# Recognition of a Roadblock/LC7 protein by a nanobody

The target was a Roadblock/LC7 family protein from Methanococcales: MGNRDLSNLIKRAYLQSLKGEREGDREEEVEAIRETIKSAKKIVVATNNEKKFKVIKNIISEICDAEIKMIDLDTKVADLSRMPAIAKGLIALDVEDADLYIARGRLGVPGSGSMLVIMDSKGRILTASLSESSAIHKESLERRIEKEVKDALRRVGL

The starting binder was a nanobody, numbered sequentially along its chain: QVQLQESGGGLVQAGGSLRLSCAASGSISSINWMGWYRQAPGKQRELVAHSLSSGRIYYADSVKGRFTISRDNAKNTVYLQMNSLKPEDTAVYYCNADVGRGGPDYRSYWGQGTQVTVSS

In silico complex, binder last:
């Protein structure tokens, strides 16, 4: 089931919401997200930092057999945006052709902590995770990223 | 269409072992993902272990070191060797297999489940 089937599920959910008939997410919607992630053939990680890339790649490789590559572009300009993690994902979507895009950066304003986000080929957010600011915790960067990736996956049953 | 047939569940005392099997049959072009979920009464279904066609393996933290997944590609069969069983392993175990790799033909299939009960 490619992006077309997920689009149909989304449209149905929107129509239910407009009619007041929606009581939260349905299992098939979560399953469709899970299948989209598990079936990916190519994944781009929106960082040119090899240390961050390797942590993400190692964990994602346990979930699917995709080719996982690092973006060939510095995404630091996203730090000037209000939502750097999202902006990095959208930059990757603009310049790379992949089934999934994984981005990590500041959640919002300085001090708000970090967000890791997984987007599909249309830039739709499939899942995400947050971690607190490094100013108020003592975990290593590698451990934080590992937790963020695992949390994002766990949220959709992976 | 793919059919999954689970076997090997049952009643066992704590500390014991069981081996689950799941055979896939039907219109199988390629199986990308085979593995096991479990669901205990009143709990959400959780991923236990899986094996990718590449040979990459995953285990949930709660079963690492006790459970071993293996795969016989010639028979389209996955096995879950469960050692040092604990009462909290009591659940219905579901086989899951995904066919295809990225695209419109990707499909996820589930077995009917097999009960594993670990007595104290």

Nothing was measured; all structures and effects on binding were computed predictions.

## 1. Positions 32, 52 and 105

With tyrosine in place of Asn32, isoleucine in place of Leu52 and asparagine in place of Asp105, predicted binding surpassed that of the starting nanobody, and this variant became the current lead. In CDR1, Asn32 had lacked stable contacts, whereas Tyr32 hydrogen-bonded to the target backbone at Lys38 and Asp65. Ile52 in CDR2 kept most of leucine's packing, Asn105 in CDR3 stayed peripheral, and binder Arg56 gained a salt bridge to target Asp65. The tyrosine's reach from helix to loop plausibly helped, although it was not tested alone.

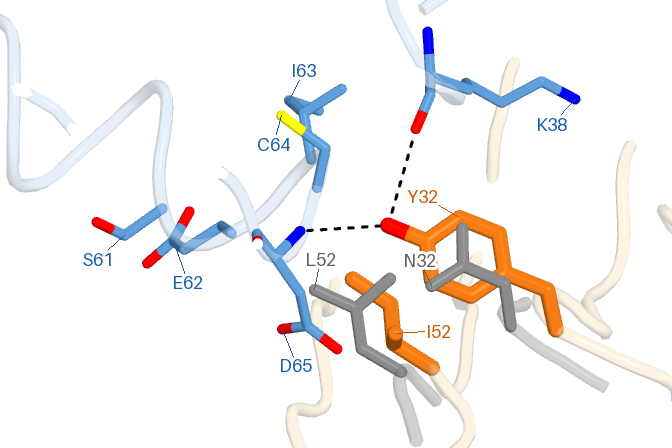
Substitutions to Ile52 and Tyr32 near target Lys38, Ile63 and Asp65, with old side chains gray, new ones orange and target residues blue. In every panel, a dashed line is a polar contact in that particular model; the text counts only contacts that most of the models share.

## 2. Positions 52, 98 and 101

Phenylalanine in place of Ile52, asparagine in place of Asp98 and lysine in place of Arg101 brought a loss in predicted engagement. The nanobody adopted a different pose. Neutralizing Asp98 in CDR3 removed its salt bridge to target Lys38, and Phe52 touched only target Ile63. Arg101 had hydrogen-bonded to the target backbone at Ala40 and Asp65; lysine bonded at Ser61 instead.

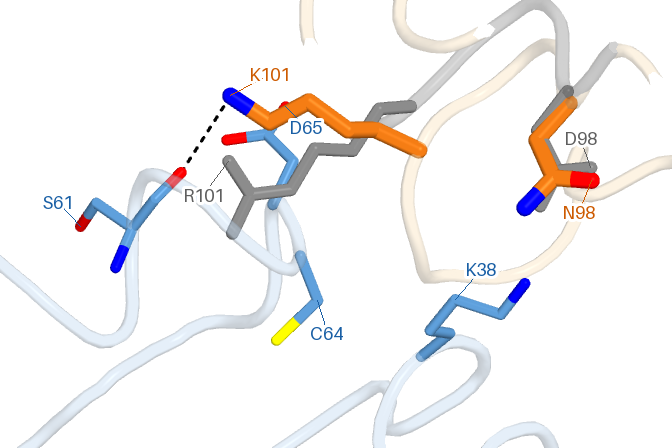
Substitutions to Lys101 and Asn98 near target Lys38, Ser61 and Asp65.

## 3. Positions 107 and 108

The form with isoleucine in place of Arg107 and alanine in place of Ser108 performed far worse than the current lead in the model. No reliable complex emerged. Ser108 in CDR3 had hydrogen-bonded to target Glu31, so losing its hydroxyl may have outweighed any relief of repulsion between binder Arg107 and target Arg4.

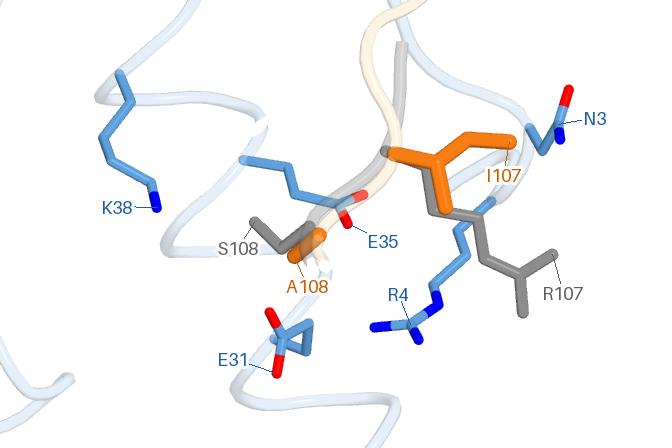
Substitutions to Ala108 and Ile107 near target Arg4, Glu31 and Glu35.

## 4. Positions 33, 96 and 106

The variant with phenylalanine in place of Trp33, tyrosine in place of Asn96 and aspartate in place of Tyr106 was predicted to be a much weaker binder. Its placement was uncertain. Trp33 had rested against target Lys38, and Asn96 had hydrogen-bonded to it. Tyr106 had covered target Glu35 and Ser39, where aspartate would offer less surface and a repelling charge.

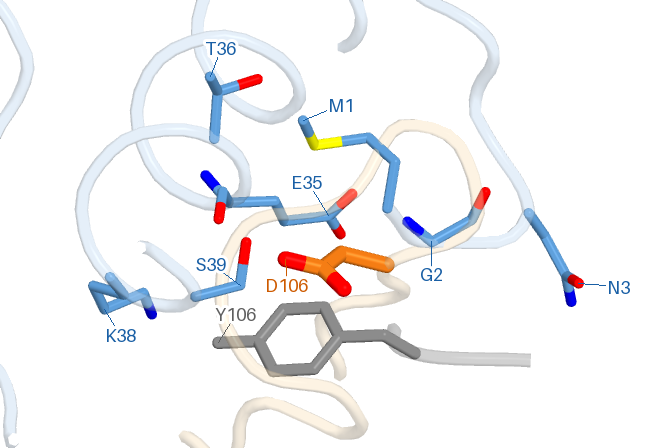
Substitution to Asp106 near target Gly2, Glu35 and Ser39.

## 5. Positions 52 and 108

Methionine in place of Ile52 and asparagine in place of Ser108 lowered predicted affinity. Methionine extended the packing to target Asp65, but Asn108 lost serine's hydrogen bonds to target Glu31 and Glu35. Bonds from binder Asn96 to target Lys38 and from binder Trp110 to target Glu31 also disappeared, suggesting that the larger amide fitted poorly against this helix.

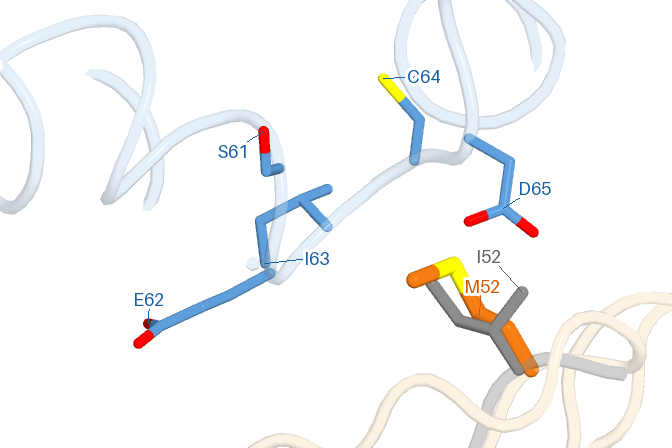
Substitution to Met52 near target Ile63, Cys64 and Asp65.

## 6. Positions 33, 101 and 105

With phenylalanine in place of Trp33, lysine in place of Arg101 and tyrosine in place of Asn105, predicted binding trailed far behind that of the current lead. The model found no convincing arrangement. Lysine preserved the charge but lacked the branched guanidinium suited to bridging two target backbone sites, while phenylalanine offered target Lys38 a smaller ring. Either could have contributed.

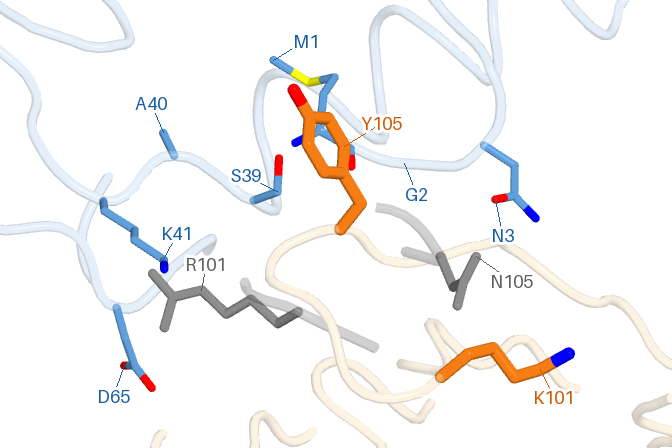
Substitutions to Tyr105 and Lys101 near target Asn3, Ala40 and Asp65.

## 7. Positions 32 and 105

The outcome of arginine in place of Tyr32 and leucine in place of Asn105 was a large loss in computed engagement. The variant could not be positioned reliably. Because Asn105 had only grazed target Asn3, removal of the tyrosine, with its hydrogen bonds and packing against target Asp65, seemed the likelier cause.

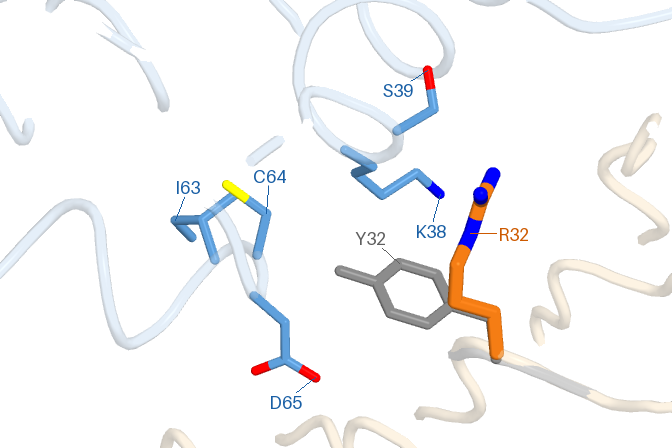
Substitution to Arg32 near target Lys38 and Asp65.

## 8. Positions 53, 57 and 58

The form with glycine in place of Ser53, threonine in place of Ile57 and lysine in place of Tyr58 performed better in the model and became the current lead. Within CDR2, Lys58 retained tyrosine's packing against target Glu62 and added a salt bridge to it. The backbones of Gly53 and Ser54 gained hydrogen bonds to target Asp65, perhaps because glycine let the loop adjust. Position 57 still made no lasting contact, and a salt bridge between binder Asp61 and target Lys150 was lost.

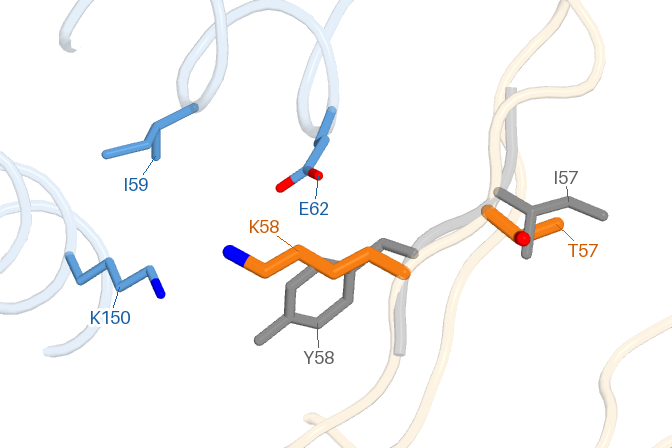
Substitutions to Lys58 and Thr57 near target Glu62 and Lys150.

## 9. Positions 54, 105 and 106

The variant with phenylalanine in place of Ser54, tyrosine in place of Asn105 and leucine in place of Tyr106 was a far weaker predicted binder. It yielded no trustworthy structure. Ser54 had held target Asp65 through both backbone and hydroxyl, an arrangement phenylalanine could not reproduce. Leucine also removed the flat ring that had lain across target Glu35 and Ser39.

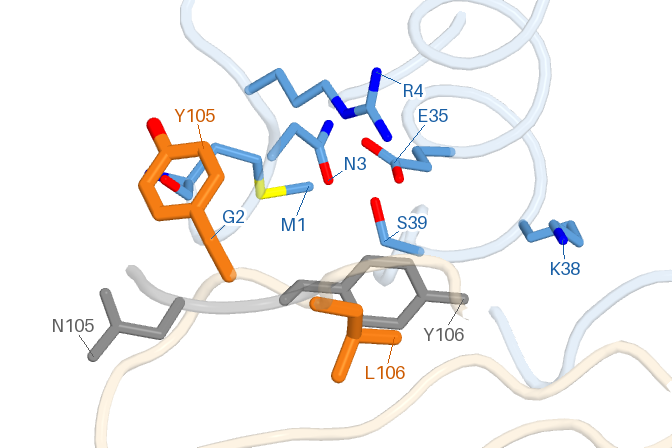
Substitutions to Tyr105 and Leu106 near target Gly2, Glu35 and Ser39.

## 10. Positions 56 and 102

Lysine in place of Arg56 and asparagine in place of Gly102 raised predicted affinity, and both were carried forward. The contacts did not readily explain this. Lys56 in CDR2 gave up a salt bridge to target Asp65 and a hydrogen bond to the target backbone at Ser61, while position 102 in CDR3 still only brushed target Lys41. Binder Tyr106 gained packing against target Lys38, but binder Lys58 now lay near the like charge of target Lys150.

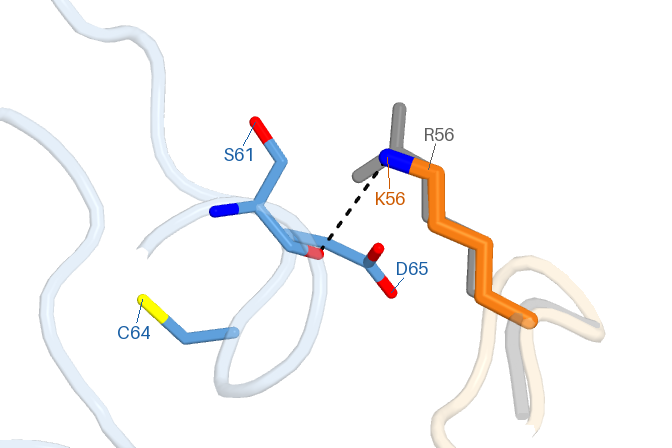
Substitution to Lys56 near target Ser61 and Asp65.

## 11. Positions 32 and 105

With glutamine in place of both Tyr32 and Asn105, predicted binding fell far short of that of the current lead. Gln32 merely skimmed target Lys38 and Ser39, and Gln105 remained marginal. The nanobody shifted, and its Trp33 and Arg101 lost hydrogen bonds to the target, suggesting that the tyrosine had helped seat its neighbours.

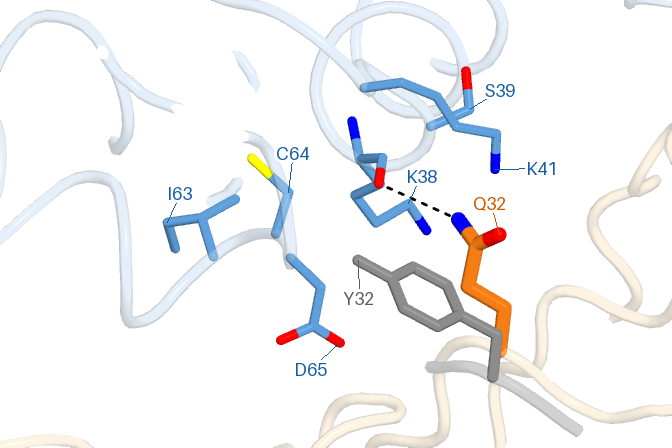
Substitution to Gln32 near target Lys38, Ser39 and Asp65.

## 12. Positions 101 and 107

Leucine in place of Arg101 and glycine in place of Arg107 produced a large loss in modelled engagement. The binding geometry was unresolved. Arg101 had spanned target Ala40, Lys41 and Asp65, and leucine could supply none of its side-chain hydrogen bonds. Glycine may also have loosened CDR3.

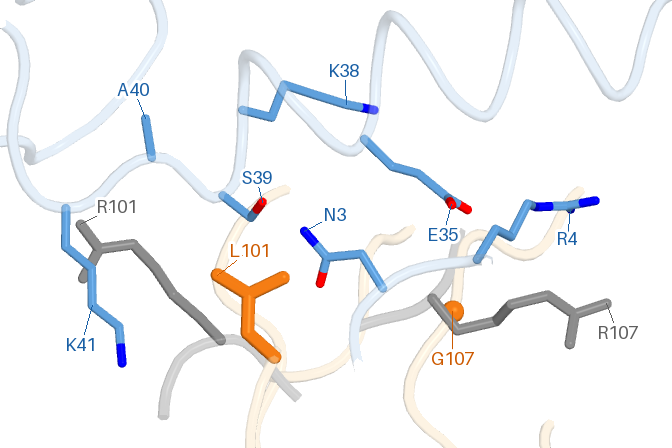
Substitutions to Leu101 and Gly107 near target Arg4, Ala40 and Lys41.

## 13. Positions 33, 101 and 104

The form with aspartate in place of Trp33, glutamine in place of Arg101 and phenylalanine in place of Pro104 was predicted to perform far worse than the current lead. No dependable pose was found. Trp33 had lain against target Lys38 and Leu158 while hydrogen-bonding to the target backbone at Ile63, roles ill suited to a small carboxylate. Glutamine lacked arginine's reach and charge, whereas Pro104 had scarcely met the target's N-terminus.

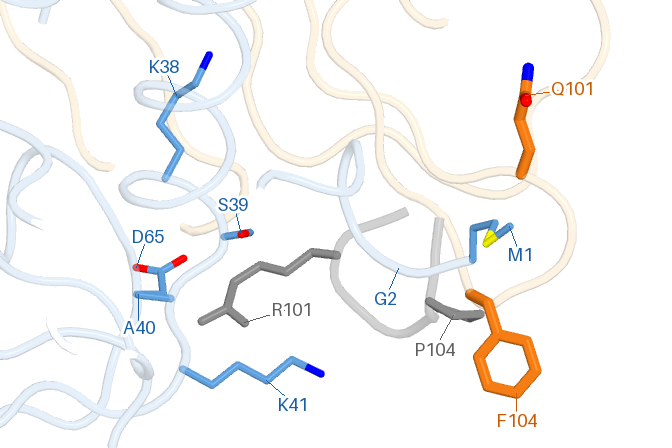
Substitutions to Gln101 and Phe104 near target Met1, Ala40 and Asp65.

## 14. Positions 52 and 101

The variant with threonine in place of Ile52 and serine in place of Arg101 was a much weaker binder in the model. Its orientation remained uncertain. Both substitutions shortened side chains that had converged on target Asp65, probably sacrificing isoleucine's nonpolar packing along with arginine's bridge between two target loops.

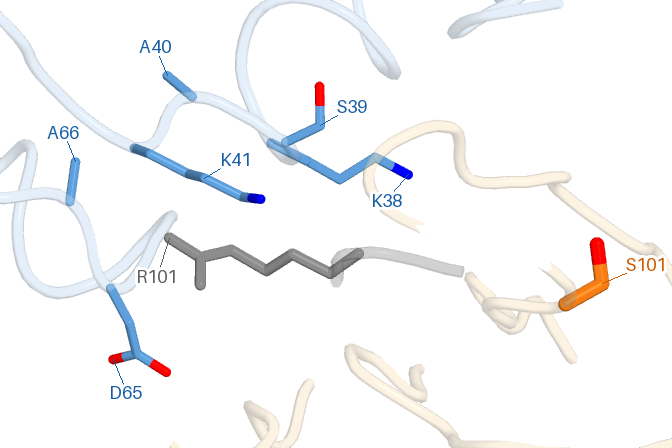
Substitution to Ser101 near target Ala40, Lys41 and Asp65.

## 15. Positions 106 and 107

Proline in place of Tyr106 and asparagine in place of Arg107 lowered computed affinity. Proline abandoned the packing against target Glu35, Lys38 and Ser39, and binder Tyr32 lost its hydrogen bonds to the target backbone. A new bond from Asn107 to the backbone of target Met1, with some fresh packing elsewhere, apparently did not compensate.

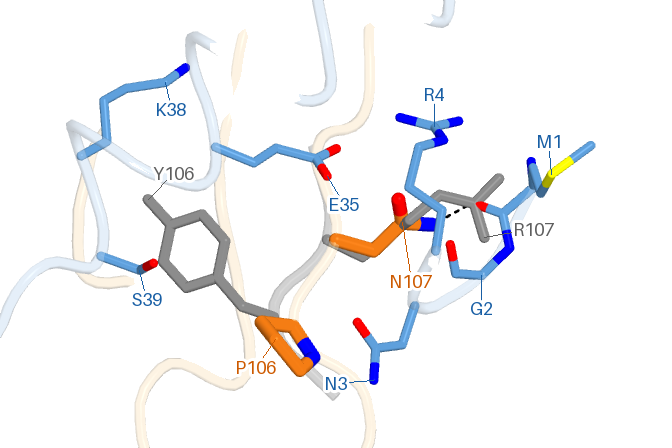
Substitutions to Pro106 and Asn107 near target Met1, Glu35 and Lys38.

## 16. Positions 32 and 54

With arginine in place of Tyr32 and lysine in place of Ser54, predicted binding lagged far behind that of the current lead. The model gave no credible complex. Both original residues had contacted target Asp65, so added positive charge might have seemed complementary. The result suggested that close fit and hydrogen-bond geometry mattered more there.

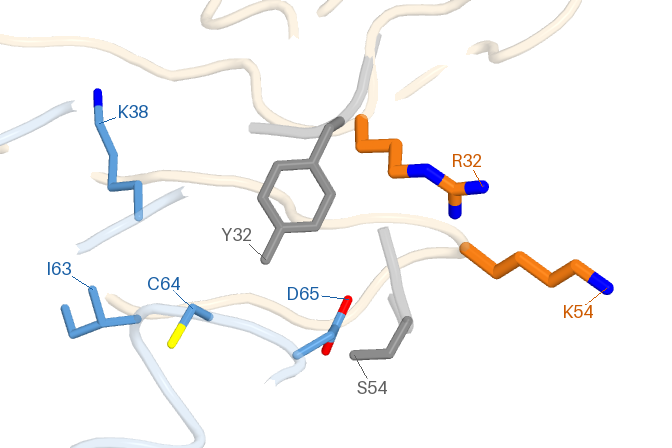
Substitutions to Arg32 and Lys54 near target Lys38 and Asp65.

## 17. Positions 32, 54 and 107

The outcome of tryptophan in place of Tyr32, aspartate in place of Ser54 and lysine in place of Arg107 was a large loss in predicted engagement. New contacts could not be assigned with confidence. Asp54 would have confronted target Asp65 with another negative charge, and tryptophan, although aromatic, was bulkier than tyrosine and lacked its hydroxyl. Lys107 conserved the positive charge.

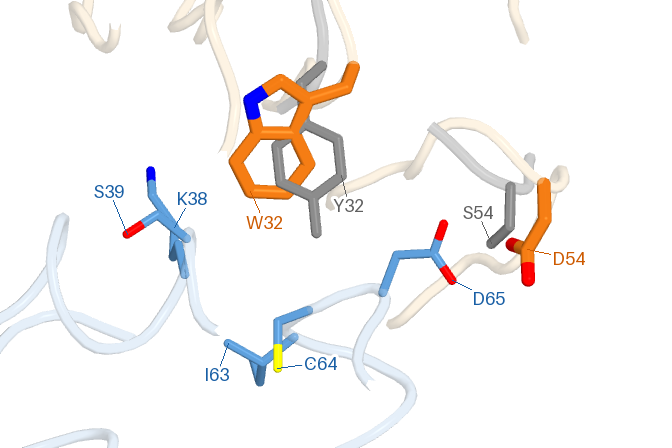
Substitutions to Trp32 and Asp54 near target Lys38 and Asp65.

## 18. Positions 104 and 106

The form with histidine in place of both Pro104 and Tyr106 performed worse than the current lead in the model. His104 found no stable partner, and His106 kept contact with target Glu35 and Ser39 but not Lys38. Binder Arg101 lost its hold on target Ala40 and Lys41, possibly because CDR3 changed shape without the proline.

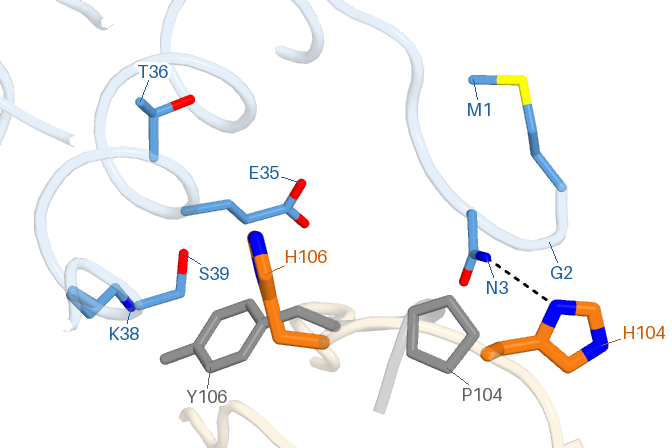
Substitutions to His106 and His104 near target Glu35, Lys38 and Ser39.

## What the predictions favored

The best design combined the substitutions of trials 1, 8 and 10. It had a confidently modelled interface and was predicted to bind far better than the starting nanobody.

Its sequence was: QVQLQESGGGLVQAGGSLRLSCAASGSISSIYWMGWYRQAPGKQRELVAHSIGSGKTKYADSVKGRFTISRDNAKNTVYLQMNSLKPEDTAVYYCNADVGRNGPNYRSYWGQGTQVTVSS

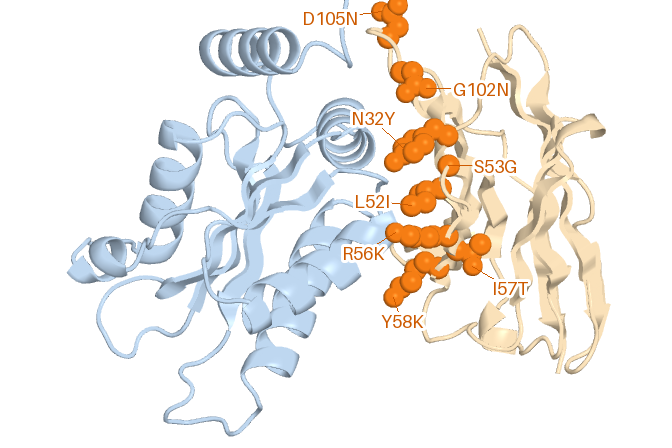
The final complex, with the target pale blue, the binder pale orange and side chains that differ from the start as orange spheres.

The predictions favored a binder that surrounded target Asp65 and the nearby exposed backbone with well-placed hydrogen bonds. That meant tyrosine at binder position 32, arginine at 101 and small residues, glycine and serine, at 53 and 54, with isoleucine packing alongside at 52. Lysine at 58 complemented target Glu62.

Along the target helix bearing Lys38, the favored binder set the broad rings of Trp33 and Tyr106 against that lysine and paired its charge with Asp98. The binder's small Ser108 hydrogen-bonded to target Glu31 and Glu35, supported by framework Trp110.

The predictions disfavored variants that replaced binder Tyr32 or Arg101, even with similar residues, shrank the rings at 33 or 106, put bulk or charge at 54, or removed the hydroxyl at 108. Because every trial combined substitutions, these preferences remained inferences about individual positions.